Client: Which surface of the target does this 71-residue minibinder cover? The target is a TNase-like domain-containing protein from Gammaproteobacteria.

Target sequence: MTDYHHYRCHVSRVVDGDTVDLVVDLGFRISIDVRVRLAGIDAPERYTEDGKKATARMNELASGITSVRTEKTGKYGRWLATLHDRDGRDINALLVEEGHARLWR

Starting binder: MEEFEFEGRRVHMEIDEDIVRNYDFVARRLYRILRYWGFSRREAERVIRRFRRRVRRARRRLRRRRGGRHR

Predicted starting complex, target first:
């Protein structure tokens, strides 16, 4: 069975502390660009001082991010995602632990 | 690697011998995955048509290396 929710990826651009552009590997040497929002968390607005810090932290983490688990949020919704580094660490949770984001439903 | 765009979404492709050998299987799975990622039926079919053209080009290249003047 194919797991359609978990893909290898790399970050192509950090938009802010909870939004990134990914190149997602679909297998078969095909990949796509997609913008995702980190599921379950809320970073401060990017124009605030705390938002700038969260964005900077995400930029620091970006090169280590290697996989994404996604949820389609509907026709007009954005993609929600959990990002992991090469050791399997949950980046969404890490940002909350470090105070750069808070839990959000 | 070749890159092209469908309605603001960029798709990257690279065709190798394994893909050429397994085209029917790969194309069916690729269609389902594209639909998961929000490509409409029409969009997914366009990607598959482009993918098919790339596979045909690669297949012709492989035939020249194996079947042409080498045999």
């Amino acid at each position: 069975m194919t797991d359609y929710h978990h893909y290898r990826c790399h970050v192509s651009r950090v938009v802010d502390g909870d939004t990134v552009d990914l190149v997602v590997d679909l297998g078969f040497r095909i990949s796509i660009d997609v913008r995702v929002r980190l599921a379950g968390i809320d970073a401060p607005e990017r124009y605030t001082e705390d938002g700038k810090k969260a964005t900077a932290r995400m930029n620091e983490l970006a090169s280590g991010i290697t996989s994404v688990r996604t949820e389609k949020t509907g026709k007009y919704g954005r993609w929600l995602a959990t990002l992991h580094d090469r050791d399997g660490r949950d980046i969404n949770a890490l940002l909350v632990e470090e105070g750069h984001a808070r839990l959000w439903r | 690697m070749e890159e092209f765009e469908f309605e603001g979404r960029r798709v990257h492709m690279e065709i190798d011998e394994d893909i050429v050998r397994n085209y029917d299987f790969v194309a069916r799975r690729l269609y389902r995955i594209l639909r998961y990622w929000g490509f409409s039926r029409r969009e997914a079919e366009r990607v598959i048509r482009r993918f098919r053209r790339r596979v045909r080009r690669a297949r012709r290249r492989l035939r020249r290396r194996r079947g042409g003047r080498h045999r």

Consultant: It covers a largely hydrophobic face of the target's strands and the neighbouring loops. Its second strand pairs with the target's backbone at S31 and D33, while its first helix lies across target Y7, L26 and F28. All structures and binding outcomes here are computed predictions, not measurements.

Client: The first variant is H12R/I19T. H12, on strand 2, contacts target S31, I32 and D33; I19, on helix 1, rests against target R29. Assess whether the pair damages binding.

Consultant: It doesn't; predicted binding improves, and this becomes the current lead. R12 keeps the backbone hydrogen bond to target S31 and forms a salt bridge with target D33, while T19 only grazes target F28. The charge pairing plausibly helps, though either replacement could contribute.

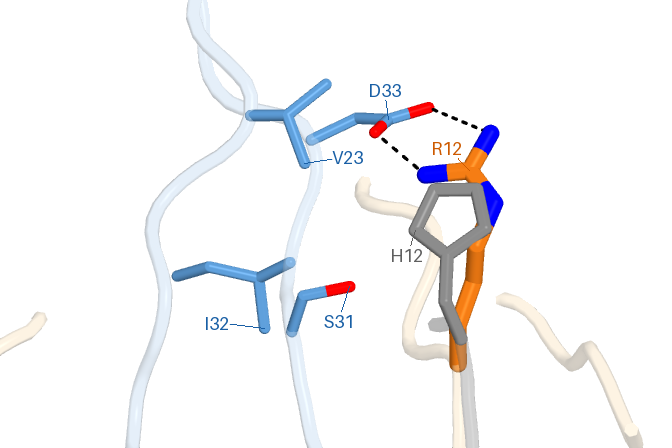
H12R beside target S31, I32 and D33, with the old side chain gray, the new one orange and target residues blue. These views use one predicted model apiece and draw its polar contacts as dashes; the text counts only contacts that most of the models share.

Client: Binder loop residues E14 and D16 both touch target R29, with E14 making a backbone hydrogen bond and a salt bridge. True or false: E14F/D16N would cost some binding.

Consultant: False; binding is predicted to hold, and the current lead stays. F14 loses the salt bridge but keeps the backbone bond and packing, while N16 makes little contact. Perhaps an aromatic ring against arginine compensates for the missing charge.

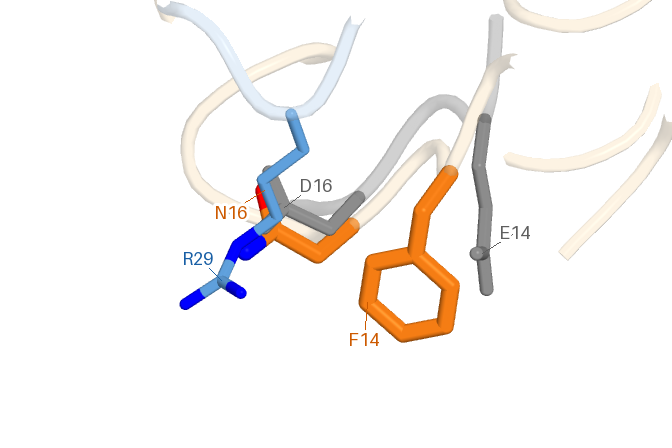
E14F/D16N beside target R29.

Client: D16 leans on target R29, and I33, on helix 1, meets target Y4 and L26. Is D16E/I33L expected to increase affinity?

Consultant: No; essentially no change is expected, so neither is kept. E16 still meets target R29, and L33 touches target Y7 and L26. Both replacements preserve their chemistry, which probably explains the tie.

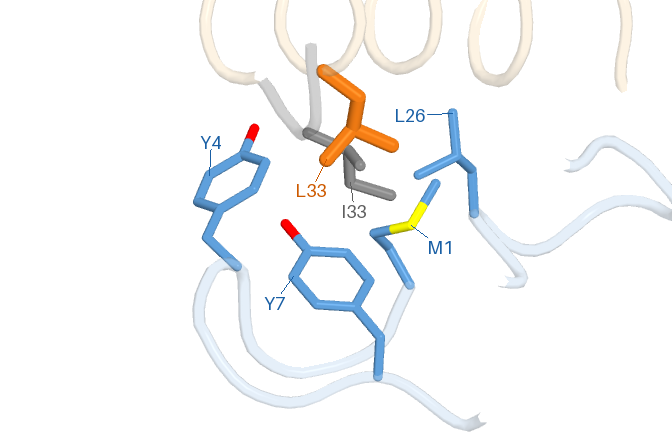
I33L among target M1, Y4, Y7 and L26.

Client: E14 bonds to target R29, and F25, on helix 1, lies against target F28. Say whether E14P/F25D raises binding.

Consultant: It doesn't; it lowers predicted binding. The binder cannot be placed reliably, so its new contacts are unknown. Proline lacks the amide hydrogen often used in strand pairing, and aspartate is a poor partner for phenylalanine, so either could be responsible.

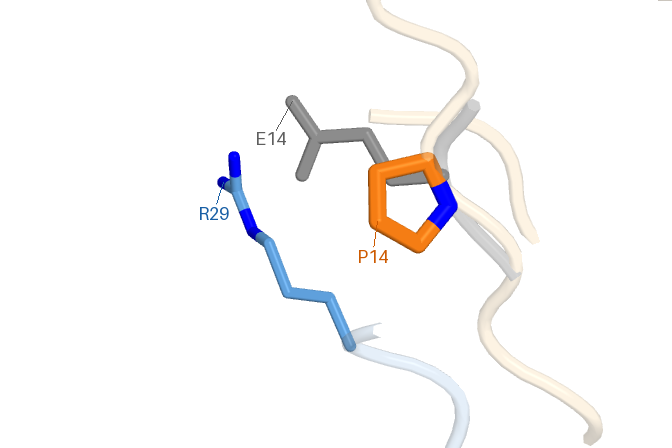
E14P beside target R29.

Client: E14D/I33A shortens two side chains, the first paired with target R29, the second touching target Y4 and L26. Assess whether it damages binding.

Consultant: It doesn't; modelled binding improves, and both replacements join the current lead. D14 retains the backbone bond and salt bridge to target R29, and A33 still touches target L26. Contacts with target Y4 and H5 are lost, so the contacts don't readily explain the gain.

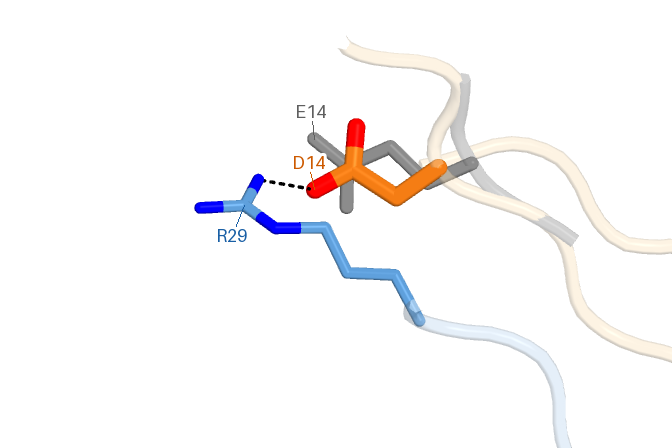
E14D beside target R29.

Client: R12 pairs with target S31 and D33. Y36, on helix 1, sits against target H5, Y7 and T70, hydrogen-bonding to the H5 and T70 backbones. True or false: R12Y/Y36E would cost some binding.

Consultant: True, the prediction is weaker binding. Y12 lies along target S31, I32 and D33 without a salt bridge, and E36 hydrogen-bonds to target H5 and Y7. The lost charge pair may matter, but this variant can't separate the two effects.

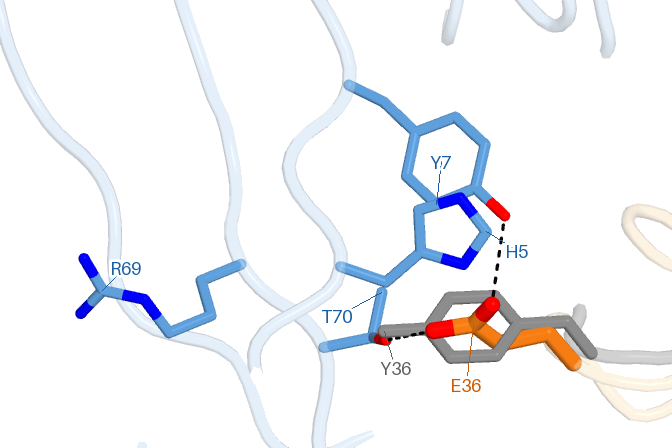
Y36E among target H5, Y7, R69 and T70.

Client: The binder's R63, on helix 2, and R69, in the tail, make no lasting target contact. Is R63E/R69H expected to increase affinity?

Consultant: No; it is expected to stay about level, and the current lead stands. Neither new residue engages the target, so these positions probably lie too far away to matter much.

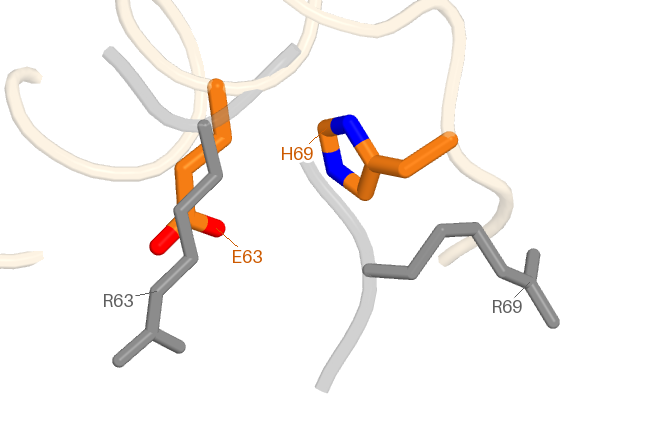
R63E/R69H, with no target residue close enough to be drawn.

Client: Y36 contacts target H5, Y7 and T70, whereas R54, on helix 2, has no regular partner on the target. Say whether Y36E/R54E raises binding.

Consultant: It does in the prediction, and both are carried forward. E36 hydrogen-bonds to target H5 and Y7 and touches target K72, while binder W37 gains contact with target V36. E54 stays off the interface. Glutamate seems to suit this polar patch, which casts suspicion on R12Y in the earlier pairing, although E54 could help indirectly.

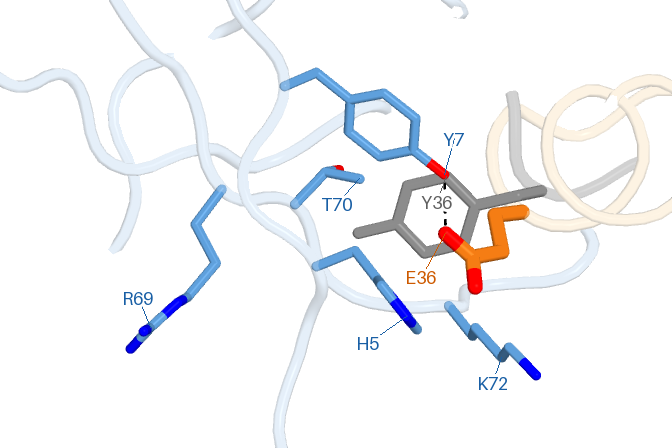
Y36E among target H5, Y7, T70 and K72.

Client: E2, on strand 1, has no stable target contact, and R12 holds the salt bridge to target D33. Assess whether E2P/R12Y damages binding.

Consultant: It does; predicted binding suffers. Y12 keeps the strand pairing but offers target D33 a neutral hydrogen bond in place of a charge pair. Both variants with this tyrosine fare worse, suggesting that arginine suits the site better, though proline might also disturb strand 1.

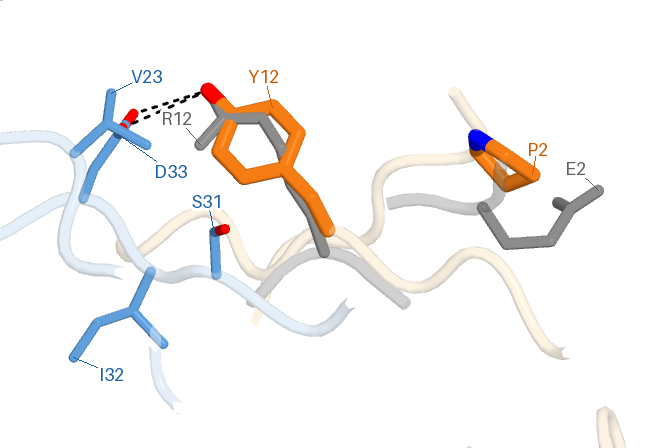
E2P/R12Y, with target S31, I32 and D33.

Client: R12 bonds to target S31 and D33, and F51, on helix 2, presses against target I30. True or false: R12K/F51L would cost some binding.

Consultant: True, some computed binding is lost. K12 keeps both bonds, but L51 scarcely reaches target I30, and binder E36 loses its hydrogen bond to target H5. Thinner hydrophobic packing is a plausible cause, and lysine may not fully replace arginine.

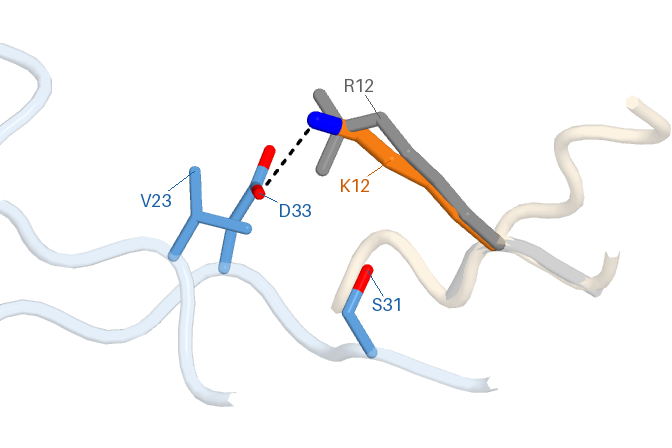
R12K beside target V23, S31 and D33.

Client: On strand 2, R10 makes a backbone bond and a salt bridge with target D33, and V11 touches target I32. Is R10K/V11F expected to increase affinity?

Consultant: No; a decrease is expected. K10 keeps the backbone bond without the salt bridge. F11 still touches target I32, but binder W37 no longer does. Weaker charge pairing or crowding by the new ring could account for it.

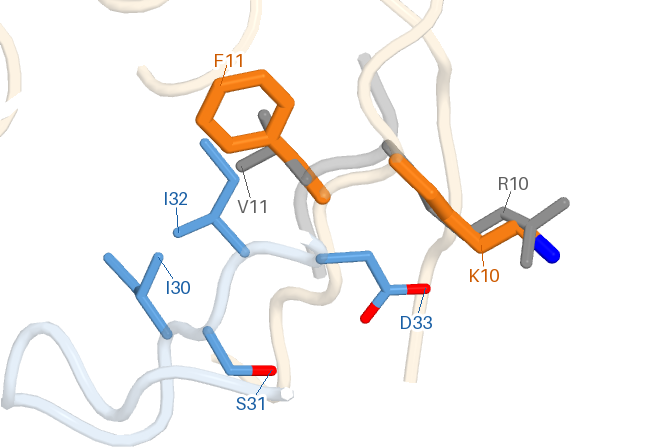
R10K/V11F beside target I30, S31, I32 and D33.

Client: V11 rests on target I32, and A33 now sits against target Y7 and L26. Say whether V11H/A33F raises binding.

Consultant: It doesn't; it lowers predicted binding sharply. Both new rings reach target W79, and F33 also adds target V24 and I32. However, the binder shifts: R12 abandons target S31 and takes over R10's backbone bond to target D33. The added bulk probably pushes the strands out of register.

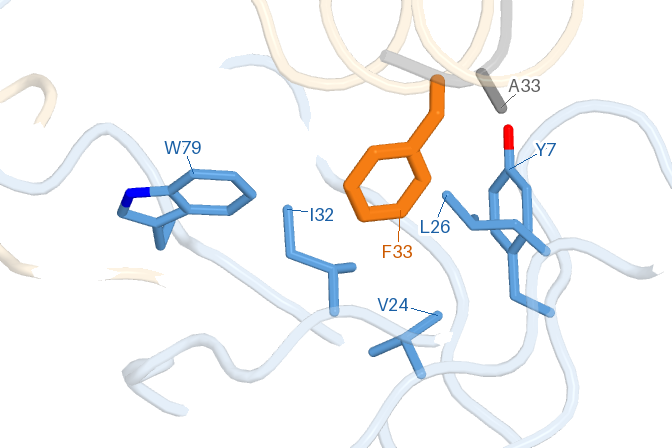
A33F among target Y7, V24, L26, I32 and W79.

Client: R12 pairs with target D33, and V26, on helix 1, meets target F28. Assess whether R12E/V26G damages binding.

Consultant: It does; modelled binding suffers badly. E12 still bonds to target S31 but puts a negative charge beside target D33, and G26 hardly contacts target F28. Repulsion, lost packing and glycine's tendency to loosen helices may all contribute.

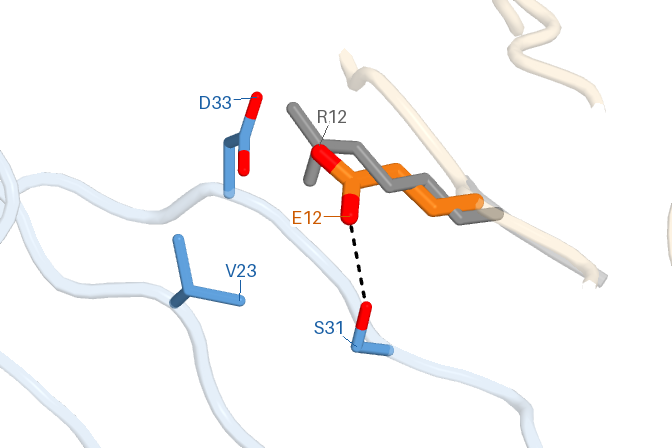
R12E beside target V23, S31 and D33.

Client: R9, on strand 2, only brushes target D33 and W79, and L34, on helix 1, lightly touches target L26 and I32. True or false: R9K/L34M would cost some binding.

Consultant: True, and the predicted loss is large. K9 has no lasting contact, while M34 settles against target I32. Binder A33 loses target Y7, and binder E36 loses its bond to target H5. These modest changes don't explain so large a drop.

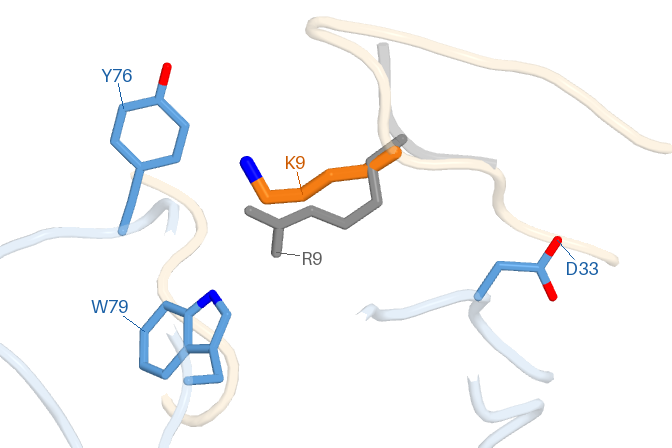
R9K near target D33, Y76 and W79.

Client: F4, on strand 1, is off the interface. W37, on helix 1, nestles among target Y7, V24, I32, V34, V36, V68 and T70, with a backbone hydrogen bond to target W79. Is F4L/W37F expected to increase affinity?

Consultant: Yes, an increase is expected, and this becomes the current lead. F37 keeps that pocket, apart from target I32 and W79, and binder D18, T19 and N22 now engage target F28. The smaller ring may let the helix seat better, though L4, still off the interface, could act through the fold.

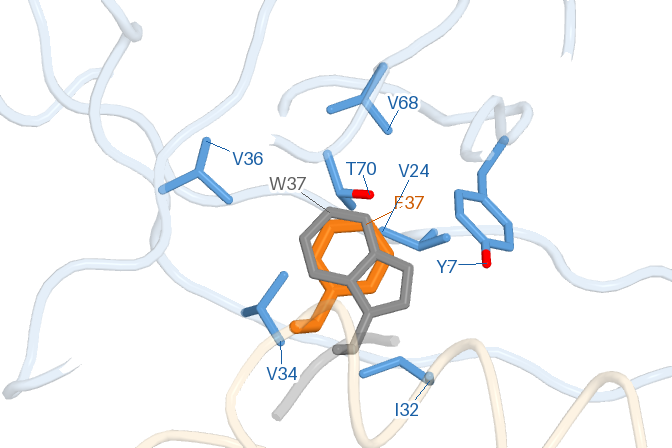
W37F among target Y7, V24, I32, V34, V36, V68 and T70.

Client: F37 occupies that valine-rich pocket, and F51 covers target I30. Say whether F37V/F51G raises binding.

Consultant: It doesn't; computed binding falls steeply. V37 touches only target I32 and W79, and G51 makes no steady contact. Removing both rings probably leaves the pocket underfilled and target I30 less well covered.

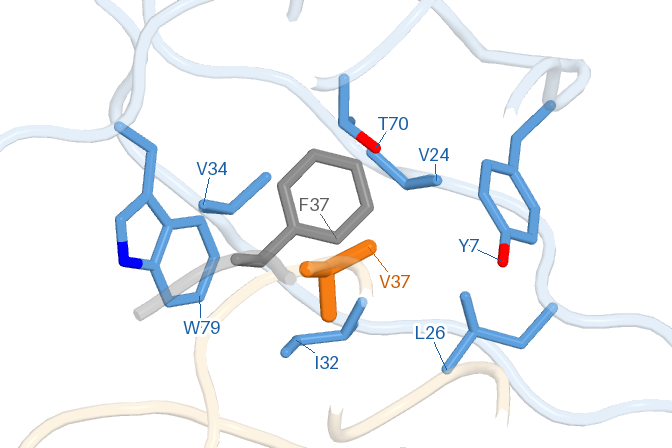
F37V among target Y7, V24, I32, V34 and W79.

Client: The binder's R29, on helix 1, touches target Y7 and hydrogen-bonds to the backbone of target L26, while F37 fills the pocket. Assess whether R29N/F37I damages binding.

Consultant: It does; predicted binding suffers greatly. N29 touches target F28 instead, and I37 meets target Y7, L26, I32 and W79 but misses the valines. A branched side chain seems to lack the ring's reach, although losing the arginine's bond may also count.

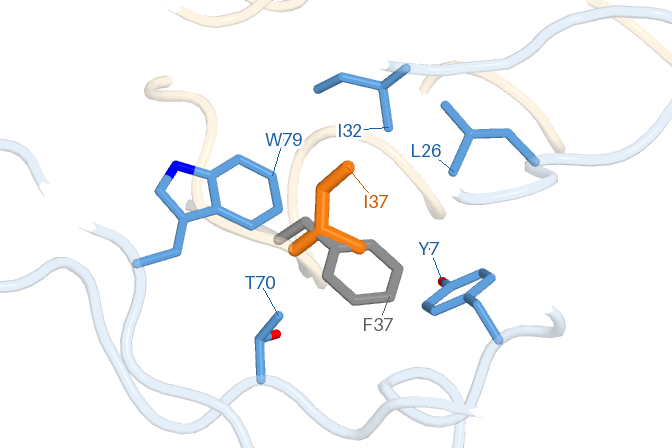
F37I near target Y7, L26, I32, T70 and W79, with the old binder laid onto the new pose.

Client: R12 bonds to target S31 and D33, and A33 tucks against target Y7 and L26. True or false: R12Q/A33Y would cost some binding.

Consultant: True, modelled binding is far weaker. Q12 trades the salt bridge to target D33 for a hydrogen bond, and Y33 touches only target L26. Binder D18 and N22 lose target F28. The missing charge and a ring wedged beneath the helix are both likely culprits.

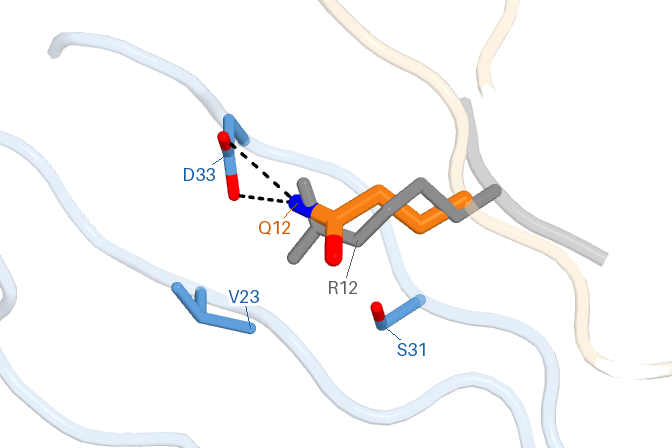
R12Q beside target V23, S31 and D33.

Client: L30, on helix 1, skims target L26 and I30, and A33 contacts target Y7 and L26. Is L30S/A33D expected to increase affinity?

Consultant: No; a large decrease is expected. S30 makes only slight contact with target I30. D33 on the binder hydrogen-bonds to target Y7 but lies against target L26. Burying a charge there is probably costly, and serine may weaken the binder's own core.

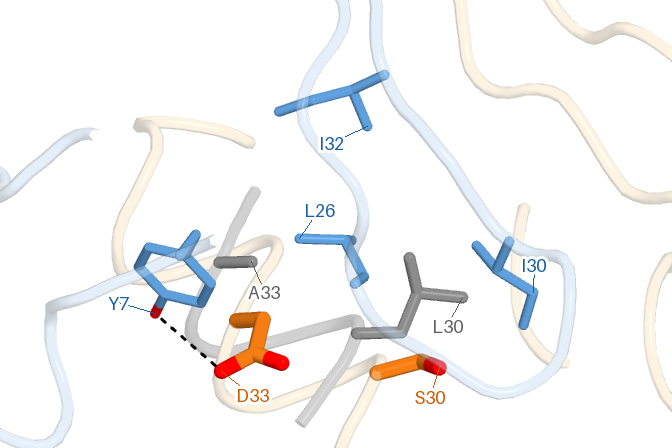
L30S/A33D among target Y7, L26, I30 and I32.

Client: Which design comes out best overall?

Consultant: The one carrying F4L/H12R/E14D/I19T/I33A/Y36E/W37F/R54E. It is predicted to bind far better than the starting design, with a confidently modelled interface.

Its sequence: MEELEFEGRRVRMDIDEDTVRNYDFVARRLYRALREFGFSRREAERVIRRFRREVRRARRRLRRRRGGRHR

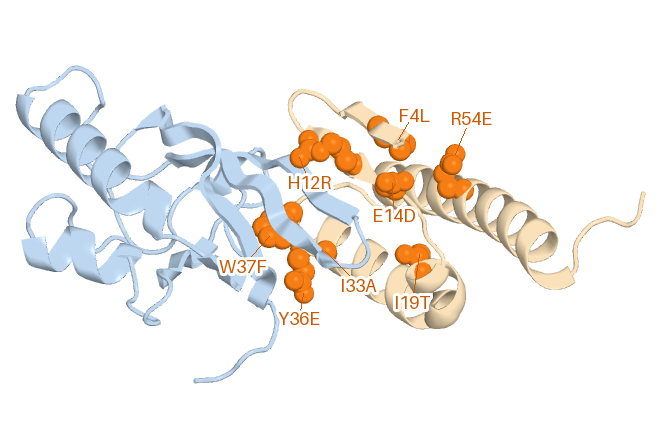
The final complex, with the target pale blue, the binder pale orange and side chains that differ from the start shown as orange spheres.

Client: So what does this target want from a binder?

Consultant: The predictions favor backbone pairing from binder positions 10, 12 and 14 to target D33, S31 and R29, with arginines at 10 and 12 to complement the aspartate. The acidic side chains at binder 14 and 16 appear more negotiable.

Along helix 1, they favor phenylalanine at 37 for the valine-lined pocket, a small alanine at 33 against target Y7 and L26, and glutamate at 36 for hydrogen bonds to target H5, Y7 and T70. Hydrophobic cover completes the interface: binder F25 and V26 on target F28, binder L34 and F39 on target I32, and binder F51 on target I30.

They disfavor binders with rings at 11, rings or an acid at 33, substitutes for arginine at 12, proline at 14, valine or isoleucine at 37, or smaller or polar residues at 25, 26, 30 and 51. Even the mild-looking R9K/L34M is predicted to be costly. Because the replacements come in pairs, each preference at a single position remains an inference.